# Fitting a Minibinder to the Strands and Loops of RlpA

A phenylalanine, set between a proline and a leucine in a surface loop, marked the binding site on the endolytic peptidoglycan transglycosylase RlpA from Oxalobacteraceae. A 65-residue minibinder laid its second helix against this ring and paired its first strand with the target's N-terminal strand. All structures and binding effects described here were computed, and none was tested in an experiment.

Target sequence: MTTVFFRYFSFAATAALLAACSSTPTTTSSGGKPSKYYLDDGPMKGITQEMVDALPEPVPKREPLNKFTQRPYTVLGKTFTPMTKLEPFKQRGKGSWYGTRYHGKKGSIGEPYDMLKLTAAHPTLPLPSYARVTNLENGKSVVVRLNDRGPFLHDRIIDLSYAAAMRLGYANRGSAELEVELLLP

Starting binder: QEIEVDEDNATAEQLREVLEEYKSQGIKIDPAQGNLFRMLAHNLTDEEYEEMEELLEEVLADENQ

Predicted starting complex, target first:
Amino acid sequence: MTTVFFRYFSFAATAALLAACSSTPTTTSSGGKPSKYYLDDGPMKGITQEMVDALPEPVPKREPLNKFTQRPYTVLGKTFTPMTKLEPFKQRGKGSWYGTRYHGKKGSIGEPYDMLKLTAAHPTLPLPSYARVTNLENGKSVVVRLNDRGPFLHDRIIDLSYAAAMRLGYANRGSAELEVELLLP
Amino acid sequence: QEIEVDEDNATAEQLREVLEEYKSQGIKIDPAQGNLFRMLAHNLTDEEYEEMEELLEEVLADENQ
């Protein structure tokens, strides 16, 4: 269990406040909990694994990078410094996915989240860019377009769209051990 | 003033209080900070969530939208 403090001053500060002392990344072993955090509004009815497996992968390409998302930013007292150019990058860790409530909300580069597109959020990789994401537990891979910032809770390294998480076979569990590799087209 | 929020059990009232205070002070937050509020809002009802989103839009920094 982790506690987040928001603090604001009458006079001076924008405040995103510190996690509490006992912020253990915790309780990550099984898959019930991550879906409760982001995704308990549920996926859309009528979406089957077969439909998702048929979605075309994004074709990686060099798109102009979004300058506004290259600025350092602070969340929960931690400063993130985004990459400003495409460079080799590989990272392993636990990932989760976005739920239906986010559908249609604009992300960090102004694009609405579409849960049925193969996209993801990453805290520091260049936006927009492309990554291959591999579920280390089952060996499945998918290419996603990175177009948003996050995640910021529970020591997750990446949040996939619902379709991408279904494609990788972990949507029902809510999380999985993933490898993220930035693609350099 | 500090508002303590359990990241697993944040309430609509807690999130509203933070966002309304930011609004009253003219504080604008980065879109990444906005995404933190959305992540904390997982236990809200659909109506509460949309109300939070409306407040959030008022305090998000314009140049990142």

Each variant was made from the parent sequence, meaning the best design up to that point. Throughout, mutated residues belong to the binder, and the partners they touched belong to the target.

## The paired strand and the central helix

The first variant was Val5→Leu + Asn35→Asp + Leu40→Tyr. Val5 had paired its backbone with Val4 and touched Phe6, Asn35 had hydrogen-bonded to Asp148 and the Arg149 backbone, and Leu40 had rested on Phe6 and Leu153. The combination was predicted to weaken binding greatly, and no reliable pose emerged. A carboxylate beside Asp148 may have been repelled, though the two larger side chains could also have crowded the interface.

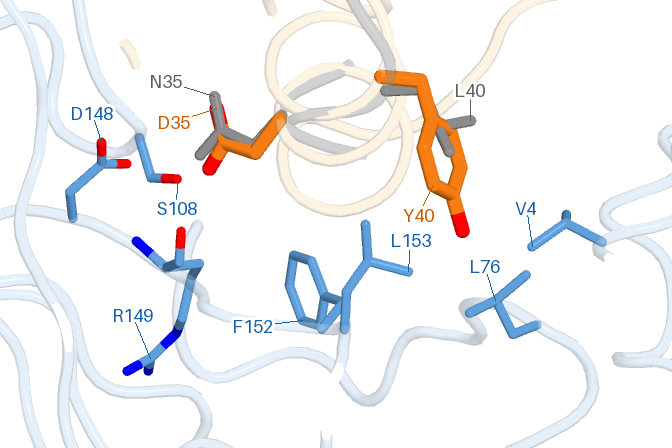
Asn35→Asp and Leu40→Tyr are overlaid on the parent pose near target Asp148, Arg149 and Leu153, with old side chains gray, new ones orange and target residues blue. In every panel, a dashed line is a polar contact in that particular model; some don't hold up in repeat predictions, and the text doesn't count them.

In Glu2→Met + Asp8→Leu, hydrophobic residues replaced a glutamate lying against Arg7 and an aspartate hydrogen-bonded to His154. This variant was expected to bind far worse and could not be placed with confidence. Neither replacement could offer those partners a charge or a comparable hydrogen bond, which may explain the loss.

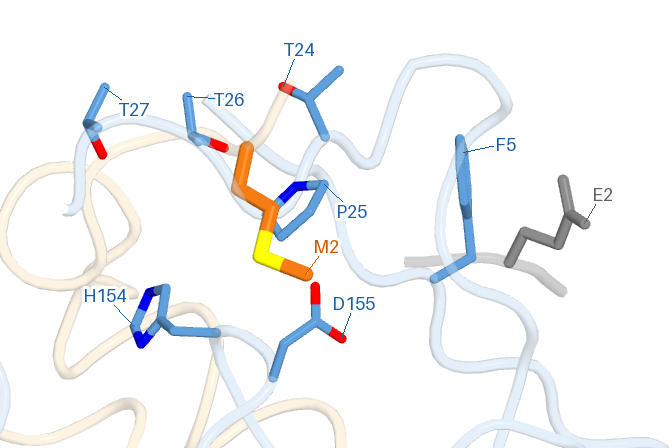
Glu2→Met is overlaid on the parent pose, with target Phe5, Pro25 and His154.

Ile3→Ala + Glu4→Gly + Asp8→Ala shortened three side chains. Ile3 had paired with Phe6 and touched Tyr8, Glu4 had met Thr3 and Phe5, and Asp8 had bonded to His154. Predicted binding fell sharply, leaving no dependable pose. Besides removing contacts, alanine and glycine probably made the strand less stable.

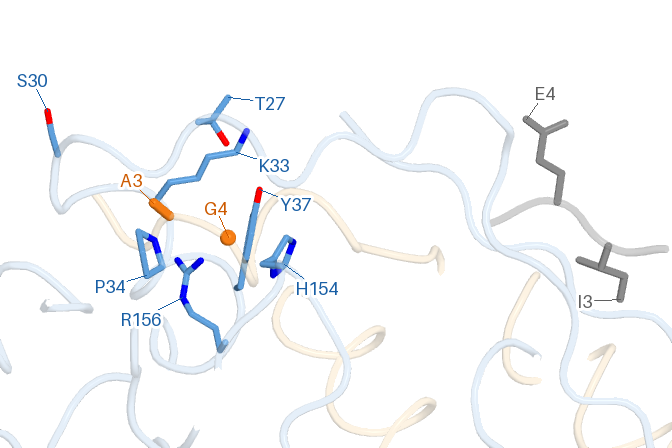
Ile3→Ala and Glu4→Gly are laid onto the parent pose, with target Lys33, Tyr37 and His154.

Ala32→Val + Leu36→Phe + Ala41→Gln added bulk along the second helix. Ala32 had faced Tyr73, Arg149 and Phe152; Leu36 had sat among Phe6, Val75, Leu76, Phe152 and Leu153; and the Ala41 backbone had bonded to Arg101. These mutations were expected to hurt badly. No trustworthy structure showed why, but the enclosed position 36 may have lacked room for a ring.

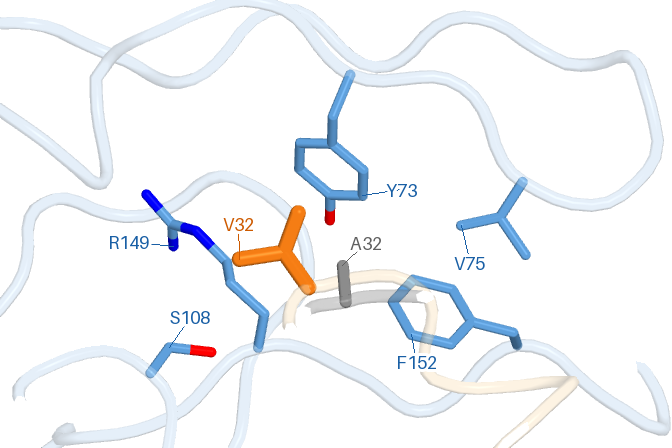
Ala32→Val is superimposed on the parent pose beside target Tyr73, Arg149 and Phe152.

Next came Glu7→Leu + Ile27→Ser. Glu7 had paired with the Thr2 backbone, touched Leu153 and hydrogen-bonded to His154, while Ile27 had no lasting partner. The pair was predicted to weaken binding, and its placement was uncertain. Losing a polar group at position 7 was one possible cause, and disturbing the binder's own packing was another.

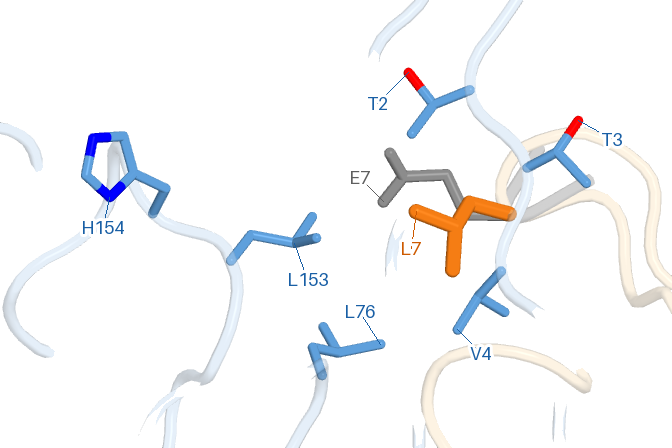
Glu7→Leu is shown with target Thr2, Leu153 and His154.

## The chain ends and the third helix

Gln1→Ser + Tyr49→Phe altered a strand residue paired with Tyr8 and a third-helix ring resting on Arg101. The variant was predicted to bind better and became the parent sequence. Phe49 touched both Arg101 and Tyr102, Ser1 only grazed Thr14, and the binder's Pro31 and Glu63 gained contact with target Phe68. A ring without its hydroxyl may have settled more easily beside Tyr102, although neither mutation was tried alone.

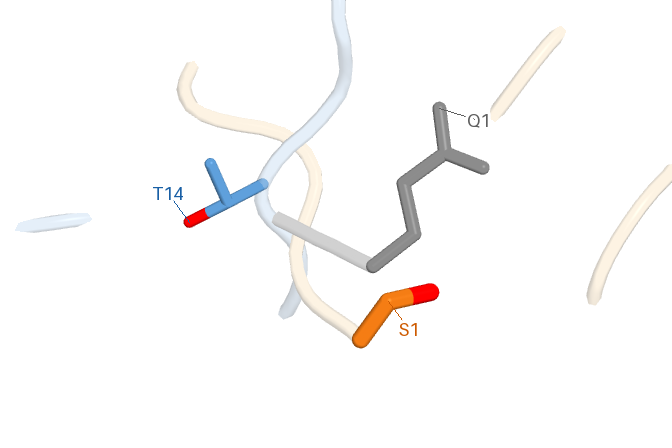
Gln1→Ser appears near target Thr14, with the earlier binder laid onto the new pose.

Glu7→Val + Glu63→Val replaced loop glutamates that now touched Leu153 and Phe68, respectively. The change was expected to hurt and was not kept. In a shifted pose, Val63 met Phe68 and Ile109, Val7 lay against Thr28, and the binder's Leu36 left target Phe152 and Leu153. Position 7 may have needed a side chain that kept it near Leu153.

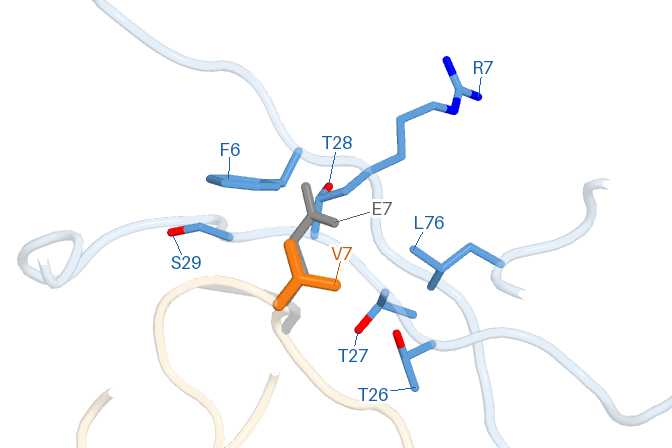
Glu7→Val appears with target Phe6, Thr28 and Leu76, the earlier binder overlaid on the new pose.

## The second helix and its flanks

In Glu2→Asp + Gln33→Lys, the glutamate had no persistent contact in this parent, whereas Gln33 had hydrogen-bonded to the Thr74 backbone. Much weaker binding was predicted, with no credible pose. Lysine may have been unable to reproduce the amide's bond, and aspartate is generally a poor strand former.

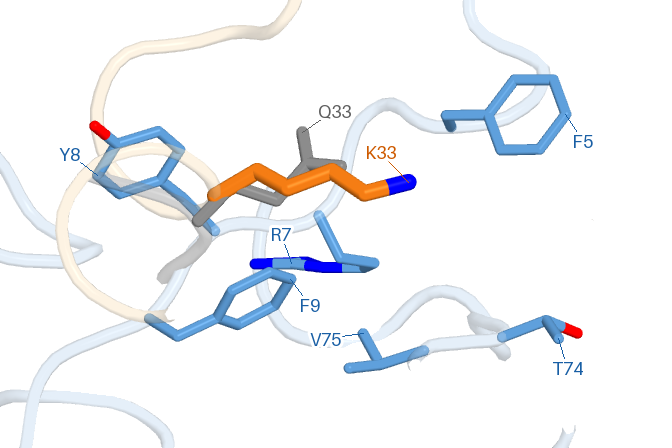
Gln33→Lys is shown with target Thr74, Val75 and Arg7.

Phe37→Trp + His42→Asp enlarged a ring that then lacked a steady partner and put a charge where histidine had leaned on Tyr37. This variant was predicted to bind far worse. Its position was unresolved, so the contacts offered no clear explanation.

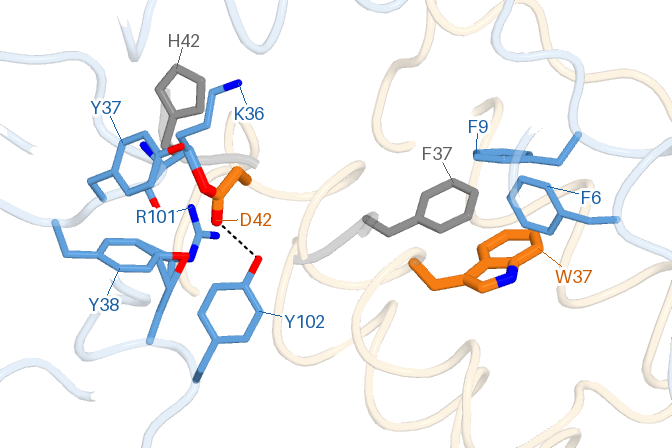
Phe37→Trp and His42→Asp are drawn with target Phe6, Tyr37 and Tyr38.

Glu2→Leu + Asp30→Phe exchanged two acids for hydrophobic residues; Glu2 had no stable partner, and Asp30 only brushed Arg71 and Tyr73. The expected result was a large loss of binding, without a settled pose. Such sparse contacts did not account for it.

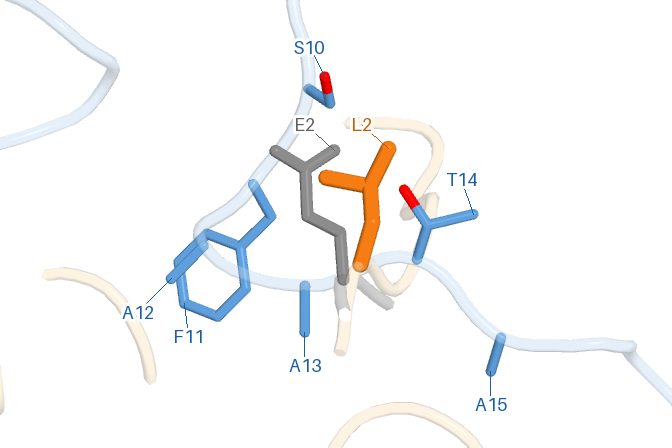
Glu2→Leu is overlaid on the parent pose near target Phe11, Ala12 and Thr14.

Met39→Glu + Glu63→Val changed a methionine lying against Tyr37, Pro151, Phe152 and Leu153, along with the glutamate beside Phe68. Together they were predicted to strengthen binding, and both were carried forward. Glu39 still touched Pro151, Phe152 and Leu153, but added hydrogen bonds to the Phe152 and Leu153 backbone and a salt bridge with Arg156. Val63 stayed on Phe68, while the pose shifted and the binder's His42 left target Tyr37.

A loop with hydrophobic side chains can still expose backbone amides that suit a carboxylate, especially beside an arginine. That was a plausible source of the gain, though Glu39 was never introduced on its own.

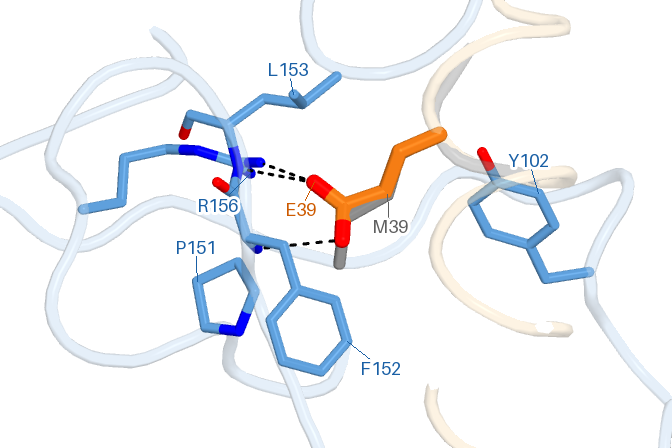
Met39→Glu appears with target Pro151, Phe152, Leu153 and Arg156, the earlier binder laid onto the new pose.

Asn9→Asp + Phe37→Ile combined a loop position without regular contacts and a ring that now rested on Phe6. Binding was expected to suffer severely, and no convincing complex formed. Isoleucine may have lacked the reach and flat face of phenylalanine, though the added charge could also have mattered.

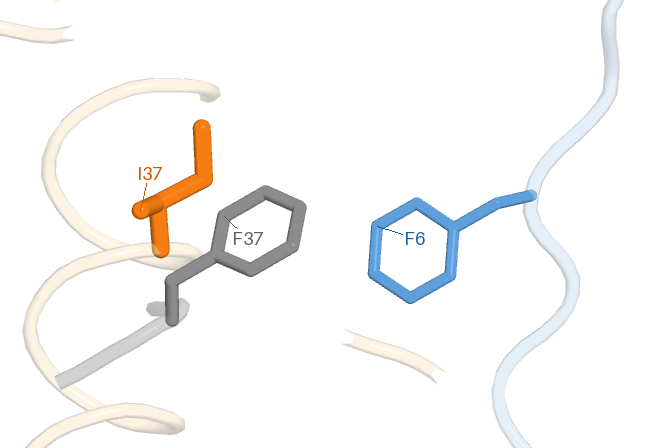
Phe37→Ile is superimposed on the parent pose beside target Phe6.

## The strand's edges and the patch around target Phe68

Glu7→Thr + Ala32→Ile + Leu40→Ile introduced three beta-branched residues. Glu7 had bonded to Thr2 and touched Leu153, Ala32 had faced Tyr73, Arg149 and Phe152, and Leu40 had met Phe6 and Leu153. The set was expected to help and became the parent sequence. Thr7 hydrogen-bonded to the Thr2 backbone and touched Val4 as well as Leu153. Ile32 kept alanine's partners and reached Phe68, whereas Ile40 only skimmed its former neighbors.

As the pose shifted, the binder's Val5 settled against target Val4, and its Asn64 bonded to target Asn66 and the Ser108 backbone. Binder Leu36 lost target Phe152 and Leu153, so those contacts were apparently dispensable. Fuller packing at position 32 and a compact polar residue at position 7 may both have contributed.

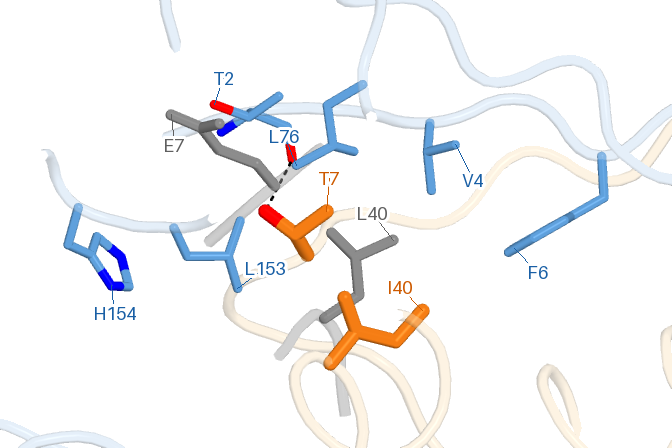
Glu7→Thr and Leu40→Ile are shown with target Thr2, Val4, Phe6 and Leu153.

Pro31→Lys + Ile32→Leu + Glu50→Arg followed. Pro31 had touched Phe68 and Ser108, Ile32 had filled the adjacent aromatic patch, and Glu50 had formed a salt bridge with Lys105. The prediction was far weaker binding, with no reliable placement. Arginine probably turned attraction to Lys105 into repulsion, and the other mutations may have loosened the fit around Phe68.

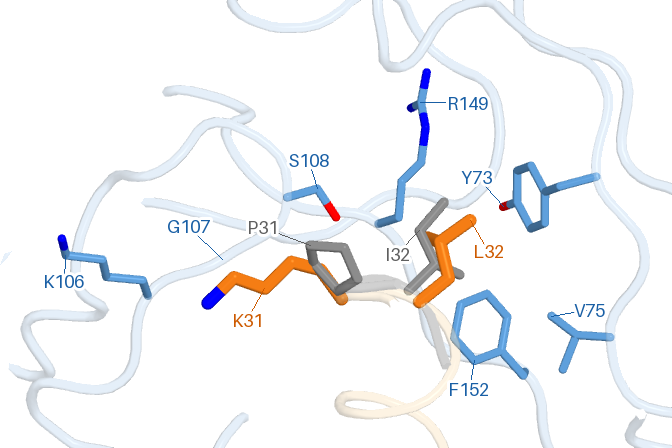
Pro31→Lys and Ile32→Leu are drawn with target Tyr73, Ser108, Arg149 and Phe152.

Ser1→Asn + Phe37→Ile replaced a serine, by now paired with Tyr8, and the ring against Phe6. These mutations were expected to hurt greatly, and the pose was undetermined. Every variant that replaced Phe37 fared poorly, suggesting a need for its shape, although each carried another mutation.

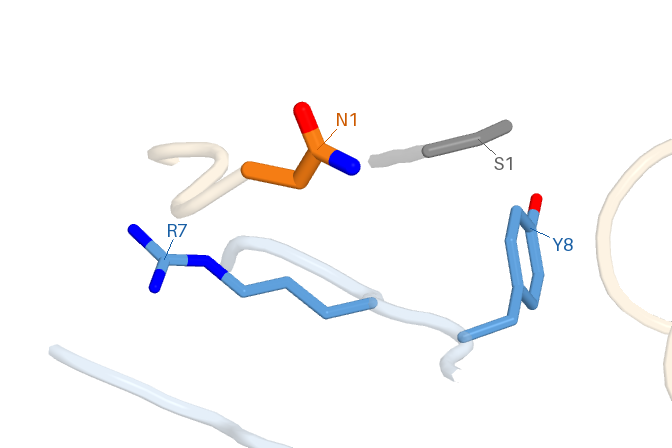
Ser1→Asn is laid onto the parent pose beside target Arg7 and Tyr8.

In Thr7→Asn + Asn64→Arg, the threonine had touched Thr2, Val4 and Leu153, and the asparagine had bonded to Asn66 and Ser108 while resting on Ile109. The variant was predicted to bind much worse. Asn7 still bonded to Thr2 but lost Val4 and Leu153, Arg64 came close to Lys106, and the binder's Val63 left target Phe68. Lost packing and repulsion between positive charges were the likely causes.

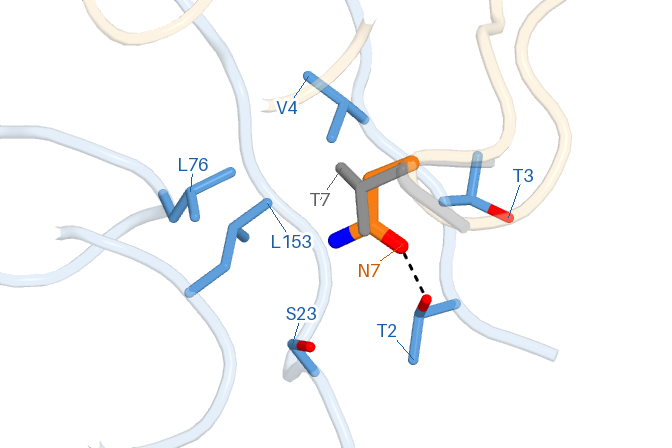
Thr7→Asn is shown with target Thr2, Val4 and Leu153.

## The whole interface

The best design carried Gln1→Ser + Glu7→Thr + Ala32→Ile + Met39→Glu + Leu40→Ile + Tyr49→Phe + Glu63→Val. It was predicted to bind far better than the starting binder, with a confidently modeled interface.

Final binder: SEIEVDTDNATAEQLREVLEEYKSQGIKIDPIQGNLFREIAHNLTDEEFEEMEELLEEVLADVNQ

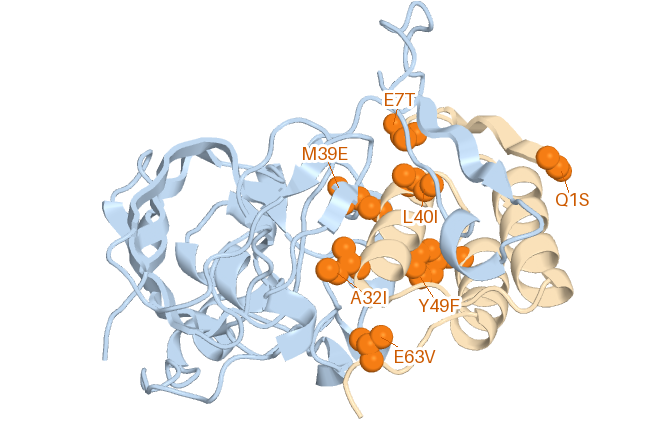
The final complex is shown with the target pale blue, the binder pale orange and the side chains that differ from the start as orange spheres.

The predictions favored a binder whose first strand paired with the target's N-terminal strand, with strand-forming Ile3 and Val5 and a threonine at position 7 that could both hydrogen-bond and pack. Along the second helix, they favored Pro31 and Ile32 against target Phe68 and its neighbors, a neutral amide at 35 beside target Asp148, leucine at 36, phenylalanine at 37 against target Phe6, and a carboxylate at 39 facing the target's loop backbone and Arg156.

Farther along, the preferred design placed phenylalanine at 49 near target Tyr102, acids at 46 and 50 opposite target Arg101 and Lys105, valine at 63 on target Phe68, and a neutral hydrogen-bonding residue at 64. The predictions disfavored variants that trimmed the strand's side chains, made positions 2, 7 or 8 purely hydrophobic, put rings at 36 or 40, or brought like charges near target Asp148, Lys105 or Lys106. Because mutations always came in groups, each single-position preference remained an inference.